Mutating a minibinder against an alpha/beta hydrolase

The target is an alpha/beta hydrolase from Bacteria candidate phyla: MKLYLIPAYQETIRNQGYRRIITAAEKAGYGVEILNLQIQNRKFNEVIAEGIEMINRSTSEPKAILGFSTGALIAYQIATKIRFEKAFFCSLSPLLEDDIPKTITPYVRYFGKETVLDLKKQKYGTSLANETFFFTGDHEGRKLISRTKTLAVKNDGNLIVIKDNDHELNRDYTKEISLKL

The starting binder is: DREVRAAGREILRVGERDMAAAKRLARRSVERFRSPRYLFVLAHTLSQESPELLEYFSEVVEERQ

Folding the sequences together gives this model.
């Protein structure tokens, strides 16, 4: 089974957290493919469409998807369009709809104005995956935890809370992920 | 990003008891963390808990252009 791994924007698989996930997935019998998607200065829908095209090009079945942070948001939106056996949404960044209360300078400088405006227009859908797993650290921010819980209910998915964790793919976090691979 | 998230949590913790002190820390953090990525991480951390600190932080970032 192929696992599509989407890192957080501007992160690479040189990060030990992603390395641990890749190792665990390979031990569980997955072939891992990394989707490096550029978010900045483009409509968010175009990023999602590019991710879908990359997945469809490989034509692997069955398949799984995993994303962390902004990568989890991308993975989630892709999973509303493509059926996966398993989907892993890890510390999903709450950036759609009213998660961003208004267009503000730090978000615009990081993503670009076009991206921020499009993010605010996007809605959370329902994943098509046969099984969904939502992860959050227990010390993550209120919006992230609340959105994670809401999406887990919406998708009839599994909610996993990582103790003593604030948005970090540490050993405890990656161990909890590995238990579901 | 651990250091940046920790700075954001400290600003929020101080703000529970002394908003003026939290705003001073937020202003210092803009000078300490100048990259767009780090400023986004700080803003996003503040946005989770404190609209007031988020608004102030955004104004400071805008001033520095």
């Amino acid at each position: 089974m192929k696992l599509y791994l989407i890192p957080a924007y501007q992160e690479t698989i040189r990060n030990q957290g992603y390395r641990r996930i890749i190792t665990a997935a390979e031990k569980a019998g997955y072939g891992v493919e990394i989707l490096n998607l550029q978010i900045q200065n483009r409509k968010f829908n175009e990023v999602i469409a590019e991710g879908i095209e990359m997945i469809n090009r490989s034509t692997s079945e069955p398949k799984a998807i995993l994303g962390f942070s902004t990568g989890a948001l991308i993975a989630y939106q892709i999973a509303t369009k493509i059926r996966f056996e398993k989907a892993f949404f890890c510390s999903l960044s709450p950036l759609l709809e009213d998660d961003i209360p208004k267009t503000i300078t730090p978000y615009v400088r990081y993503f670009g104005k076009e991206t921020v405006l499009d993010l605010k227009k996007q809605k959370y859908g329902t994943s098509l995956a046969n099984e969904t797993f939502f992860f959050t650290g227990d010390h993550e921010g209120r919006k992230l935890i609340s959105r994670t819980k809401t999406l887990a209910v919406k998708n009839d998915g599994n909610l996993i809370v990582i103790k003593d964790n604030d948005h970090e793919l540490n050993r405890d976090y990656t161990k909890e992920i590995s238990l579901k691979l | 990003d651990r250091e940046v998230r920790a700075a954001g949590r400290e600003i929020l913790r101080v703000g529970e008891r002394d908003m003026a002190a939290a705003k001073r820390l937020a202003r210092r953090s803009v000078e300490r963390f100048r990259s767009p990525r780090y400023l986004f991480v700080l803003a996003h951390t503040l946005s989770q808990e404190s609209p007031e600190l988020l608004e102030y932080f955004s104004e400071v970032v805008e001033e520095r252009q």

All structures and binding outcomes here are computed, and none has been tested by experiment.

Where does a binder with A43→R and S58→R stand against the starting design, the first running best? Far behind, in the prediction. Both original residues are small and rest against the target's P106. Two long, charged arginines probably crowd that proline, and the variant has no reliable docked position.

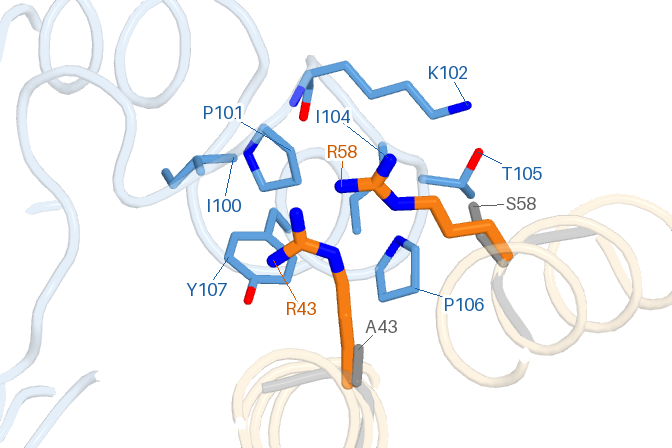
A43→R and S58→R laid onto the earlier pose near target P106, with old side chains gray, new ones orange and target residues blue. The close-ups each come from a single predicted structure, whose polar contacts are dashed; the description keeps to bonds found in a majority of the models.

Would R5→K, E49→M and E55→N be preferred over the running best? No, predicted binding is far worse. The binder's R5 hydrogen-bonds to the backbone of target D166 and H167, its E49 forms a salt bridge with target R142, and its E55 has no steady contact. Lysine offers fewer hydrogen-bonding options than arginine and methionine has no charge, which may be why no clear complex emerges.

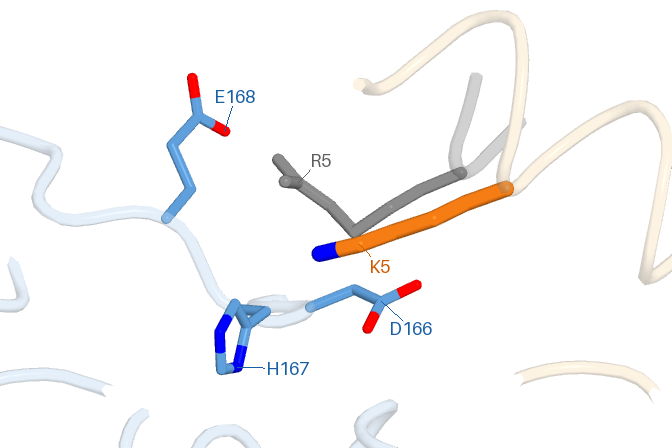
R5→K beside target D166, H167 and E168.

Do R9→E and Q48→N weaken or strengthen the grip? They are predicted to weaken it. Reversing the charge at binder position 9 removes a salt bridge to target D166. The binder's Q48 hydrogen-bonds to the backbone of target K143 and L144, while the shorter asparagine reaches only K143.

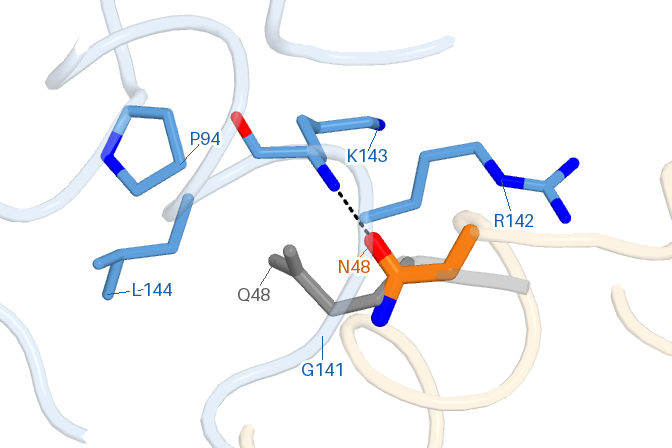
Q48→N with target G141, R142, K143 and L144.

Is the combination of R5→N, F40→Q and E55→P affinity-enhancing, affinity-reducing or neutral? Strongly reducing, by prediction, with no settled binding arrangement. The binder's F40 nestles among target L95, Y107, Y110 and F111, a greasy patch that probably suits glutamine poorly. Shortening R5 and putting proline into the fourth helix could also contribute.

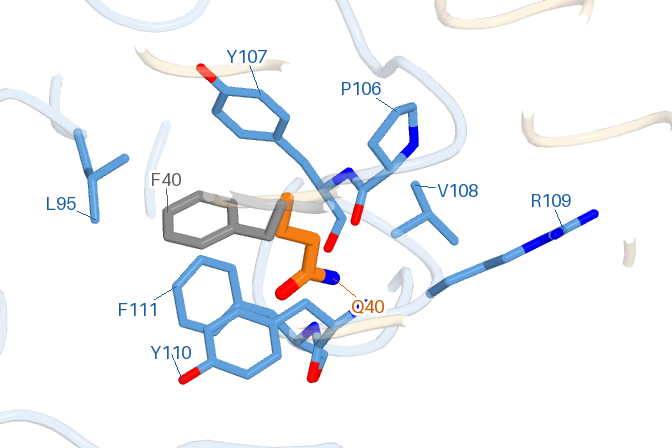
F40→Q laid onto the earlier pose among target L95, Y107, Y110 and F111.

How does L54→W with Q65→K compare with the running best? It falls behind in the model. The binder's L54 touches target P101, and tryptophan adds T103, P106 and Y107, including a hydrogen bond to the T103 backbone. The binder's last residue only grazes target R109 either way. The added contacts do not explain the loss.

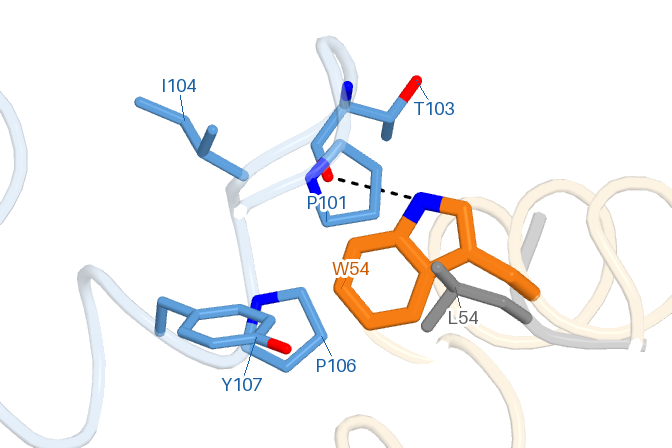
L54→W beside target P101, T103, P106 and Y107.

Would L39→Y, E49→R and E55→M make a better partner for the target? No, the running best is expected to bind far better. Binder positions 39 and 55 have little contact to lose, but E49→R replaces the partner of target R142 with a like charge. Repulsion is a plausible reason why the variant cannot be placed with confidence.

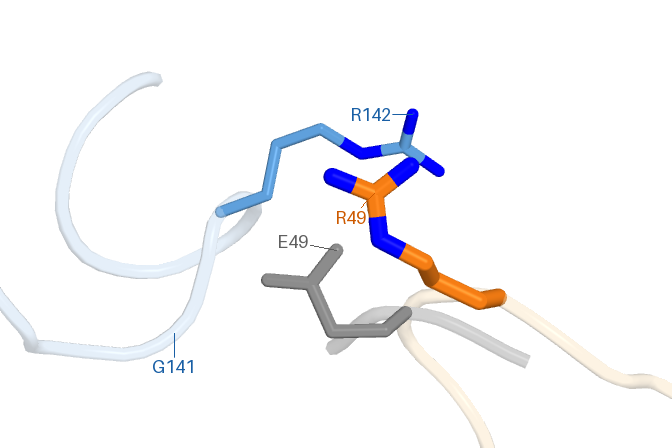
E49→R near target G141 and R142.

Do F40→Y and A43→I tighten or loosen the hold? They loosen the predicted hold greatly, leaving the docking uncertain. Tyrosine brings a hydroxyl to the hydrophobic patch around target F111, and isoleucine adds branched bulk where alanine meets target P106. Either could spoil a close fit.

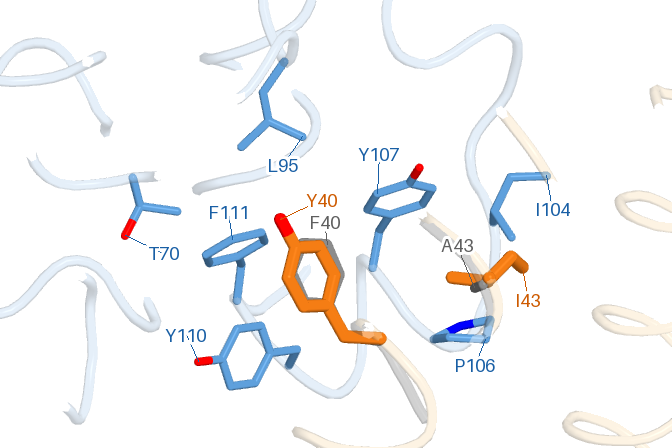
F40→Y and A43→I with target L95, P106, Y107, Y110 and F111.

What do R37→Q and S58→P do to affinity? They sharply reduce the computed affinity, and no dependable complex is found. The binder's R37 makes a salt bridge with target E11 and hydrogen bonds to Y110 and the Y9 backbone. Glutamine lacks its charge and reach, while proline at 58 may distort the helix facing target P106.

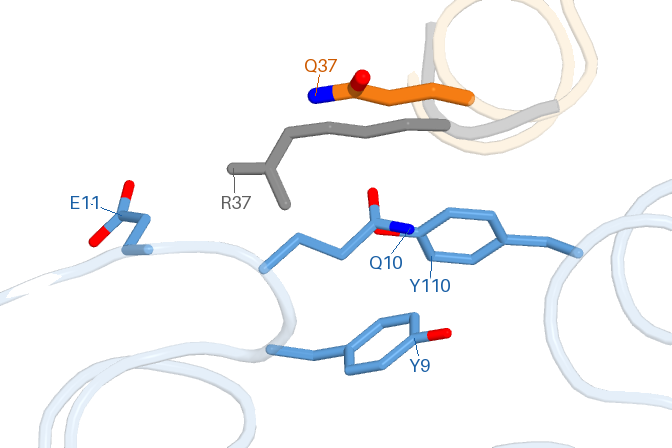
R37→Q near target Y9, E11 and Y110.

Where do F40→M and S58→K leave the binder? Far behind the running best in predicted binding, without a trustworthy placement. Methionine is hydrophobic but lacks the flat ring that meets the target's aromatic residues, and lysine may be too long for the space beside target P106.

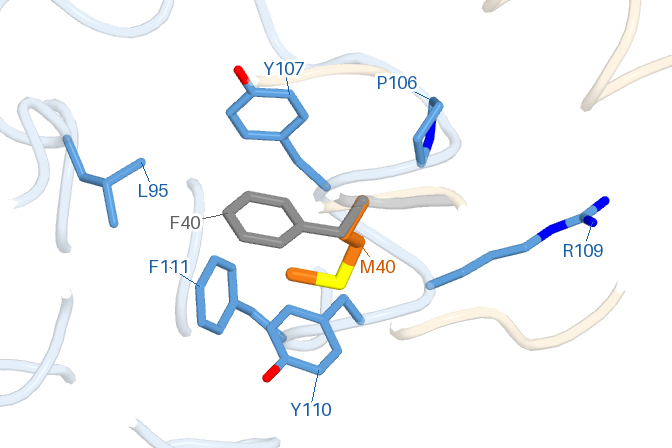
F40→M laid onto the earlier pose among target L95, Y107, Y110 and F111.

Is a variant with F40→L and L54→M preferable? No, it is modelled to bind worse. Leucine keeps contact with target Y107, Y110 and F111 but loses L95, and the binder's hydrogen bonds to both tyrosines disappear. Methionine adds contact with target P106, apparently too little to compensate.

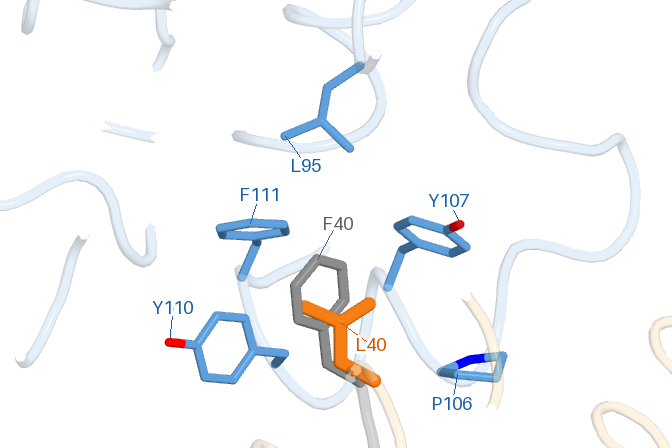
F40→L with target L95, Y107, Y110 and F111.

Is the grip stronger or weaker with R2→Q, L39→M and Q48→K? Weaker, the prediction says. The salt bridge from binder position 2 to target E168 becomes a plain hydrogen bond, and position 39 still only brushes target P106. The new lysine bonds through its own backbone to target R142 and K143, but the hydrogen bond to L144 is gone.

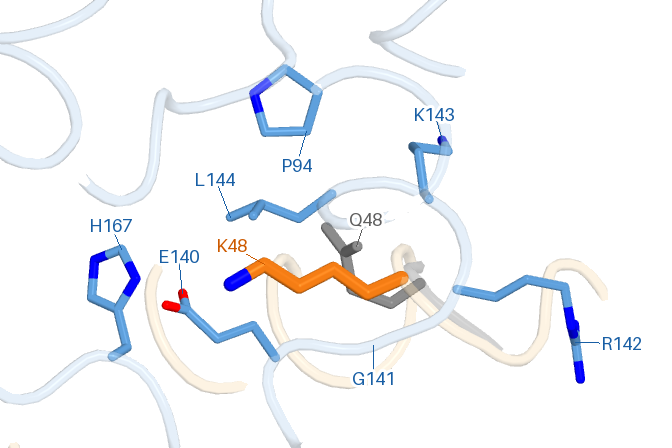
Q48→K beside target G141, R142, K143 and L144.

Do G15→A and S58→N enhance affinity, reduce it or leave it alone? They enhance predicted affinity, and both are carried forward. Where serine touched target P106, asparagine lies against I104 and hydrogen-bonds to both the side chain and backbone of T105. A compact amide seems well matched to these polar groups. The binder's A15 has no steady contact but may stabilize the first helix, so the credit cannot be divided.

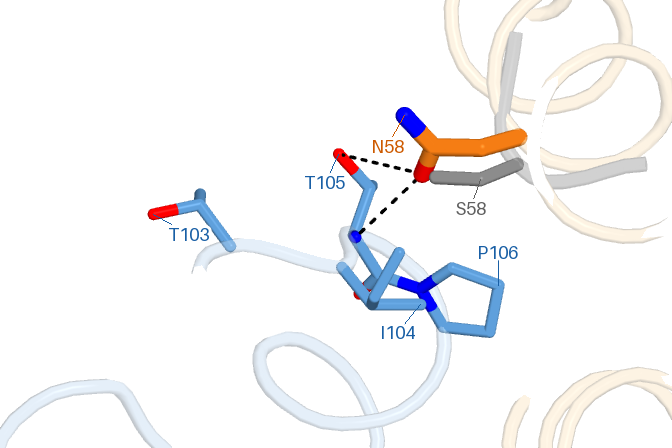
S58→N with target I104, T105 and P106.

Where does R2→L with L39→W stand against this new running best? Behind it, as modelled. Leucine touches target E168 but cannot pair with its charge, and the binder's R5 also loses a salt bridge to target D166. Despite its size, the tryptophan only skims target P106 and R109.

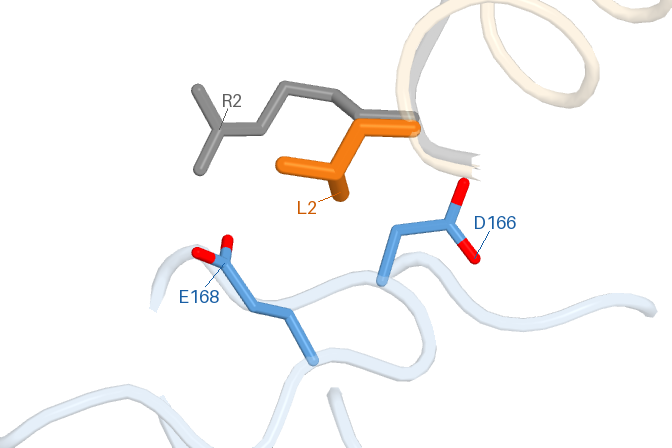
R2→L near target D166 and E168.

Would N58→L, V61→W and Q65→W engage the target better? No, predicted binding is much worse, and the binder's position becomes unclear. Leucine cannot make asparagine's side-chain hydrogen bonds to target T105. Tryptophan may also be too large where the binder's V61 meets target T105 and P106, while its Q65 has little contact to give up.

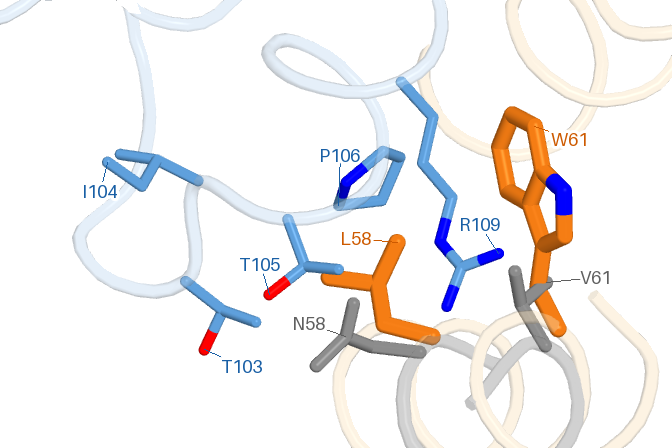
N58→L and V61→W near target I104, T105, P106 and R109.

Do K23→R and R64→E strengthen or weaken the grip? They strengthen the computed grip, and this variant becomes the running best. Neither binder position has a steady target contact before or after. Elsewhere, the binder's hydrogen bond to the target's R142 backbone passes from Q48 to E49, and its R5 loses a salt bridge to target D166. These shifts do not account for the gain.

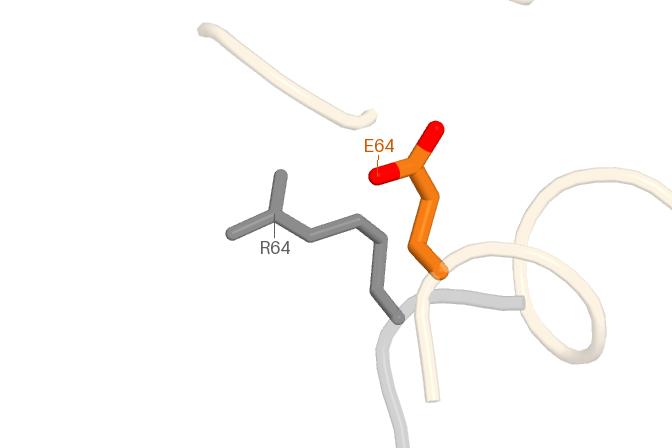
R64→E, with no target residue close enough to be drawn.

How should Y38→E, H44→F and S50→N be classed for affinity? As enhancing, in the prediction, and all three are kept. The binder's H44 touches target P94 and hydrogen-bonds to Y107. Phenylalanine gives up that bond and sits against P94 and L144, where a nonpolar ring plausibly fits better. Binder positions 38 and 50 make no steady contact, though indirect effects remain possible, and its E55 now rests against target K102.

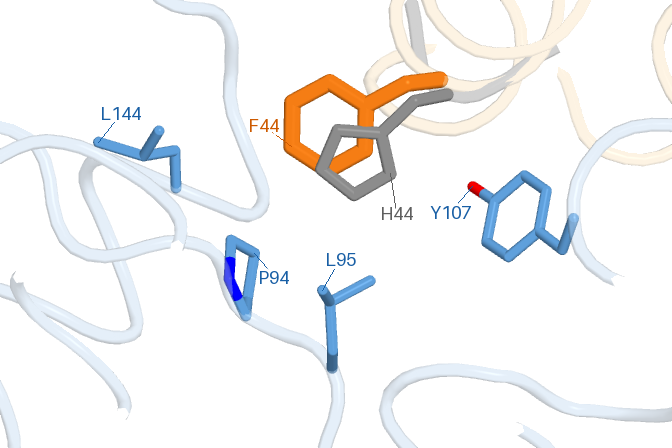
H44→F among target P94, Y107 and L144.

How does V41→I with Q48→G measure up to the running best? It is about level in predicted binding, and is not adopted. Binder position 41 has no steady contact either way. Glycine loses glutamine's hydrogen bonds to target K143 and L144, and the binder's E55 parts from target K102. New contacts, from binder R9 to the target's E140 backbone and binder L54 to target P101, may offset the losses.

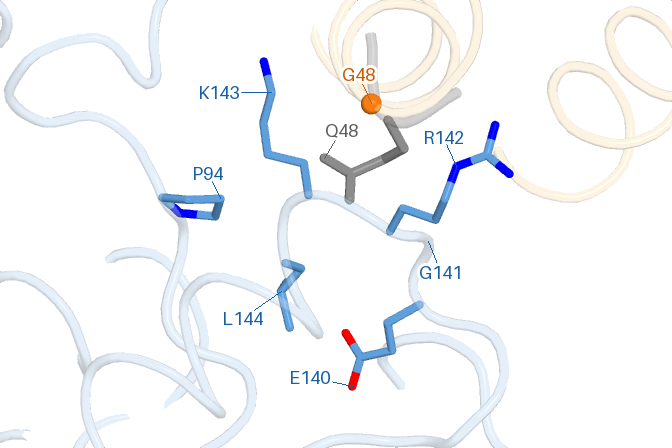
Q48→G beside target G141, R142, K143 and L144.

Would F40→V with E55→Q be the preferred binder? No, the running best is predicted to bind better. Valine touches target P106, Y107 and Y110 but no longer reaches F111. Glutamine reduces the salt bridge with target K102 to a hydrogen bond, and the binder's S47 loses its bond to target Y107.

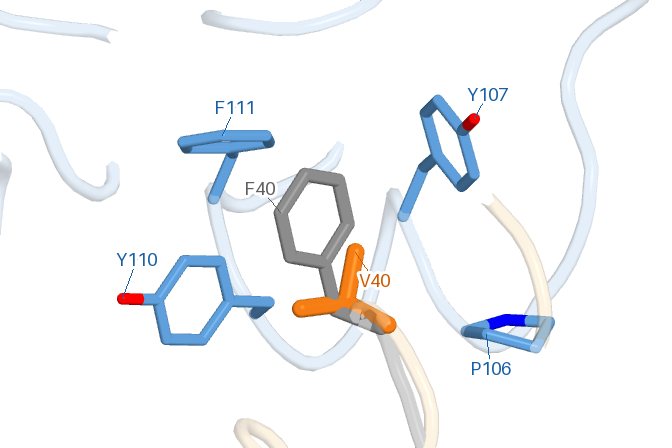
F40→V with target P106, Y107, Y110 and F111.

The best design overall comes from the sixteenth step and carries G15→A, K23→R, Y38→E, H44→F, S50→N, S58→N and R64→E. It is predicted to bind far better than the start, with a confidently modelled interface. Its sequence is: DREVRAAGREILRVAERDMAAARRLARRSVERFRSPRELFVLAFTLSQENPELLEYFNEVVEEEQ

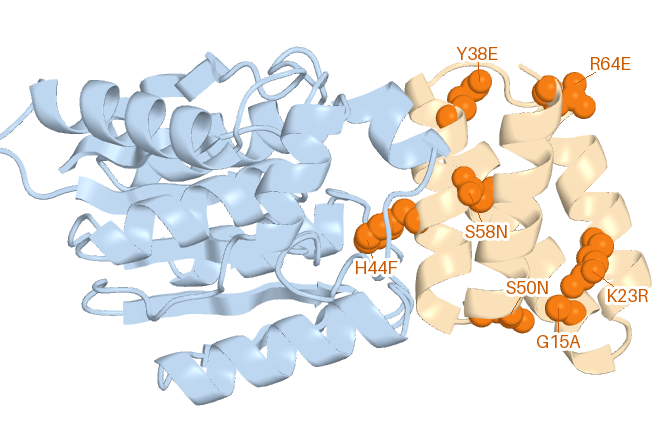
The final complex, with the target pale blue, the binder pale orange and side chains that differ from the start as orange spheres.

What does this target want from a binder? Every step combines mutations, so preferences at single positions are inferences. The predictions favor phenylalanine at binder position 40, against target Y107, Y110 and F111, since every variant replacing it fares worse. They also favor phenylalanine at 44, against target P94 and L144, a small residue at 43 beside target P106, and asparagine at 58 to hydrogen-bond with target T105.

Around that core, the predictions favor matched charges: binder arginines at 2, 5 and 9 for target D166 and E168, arginine at 37 for target E11, and glutamates at 49 and 55 for target R142 and K102. The binder's Q48 bonds well to the target's backbone, but looks less essential because a glycine variant holds level. The changes to avoid are removing or reversing those paired charges, putting proline in the fourth helix, and crowding target P106 with bulky side chains.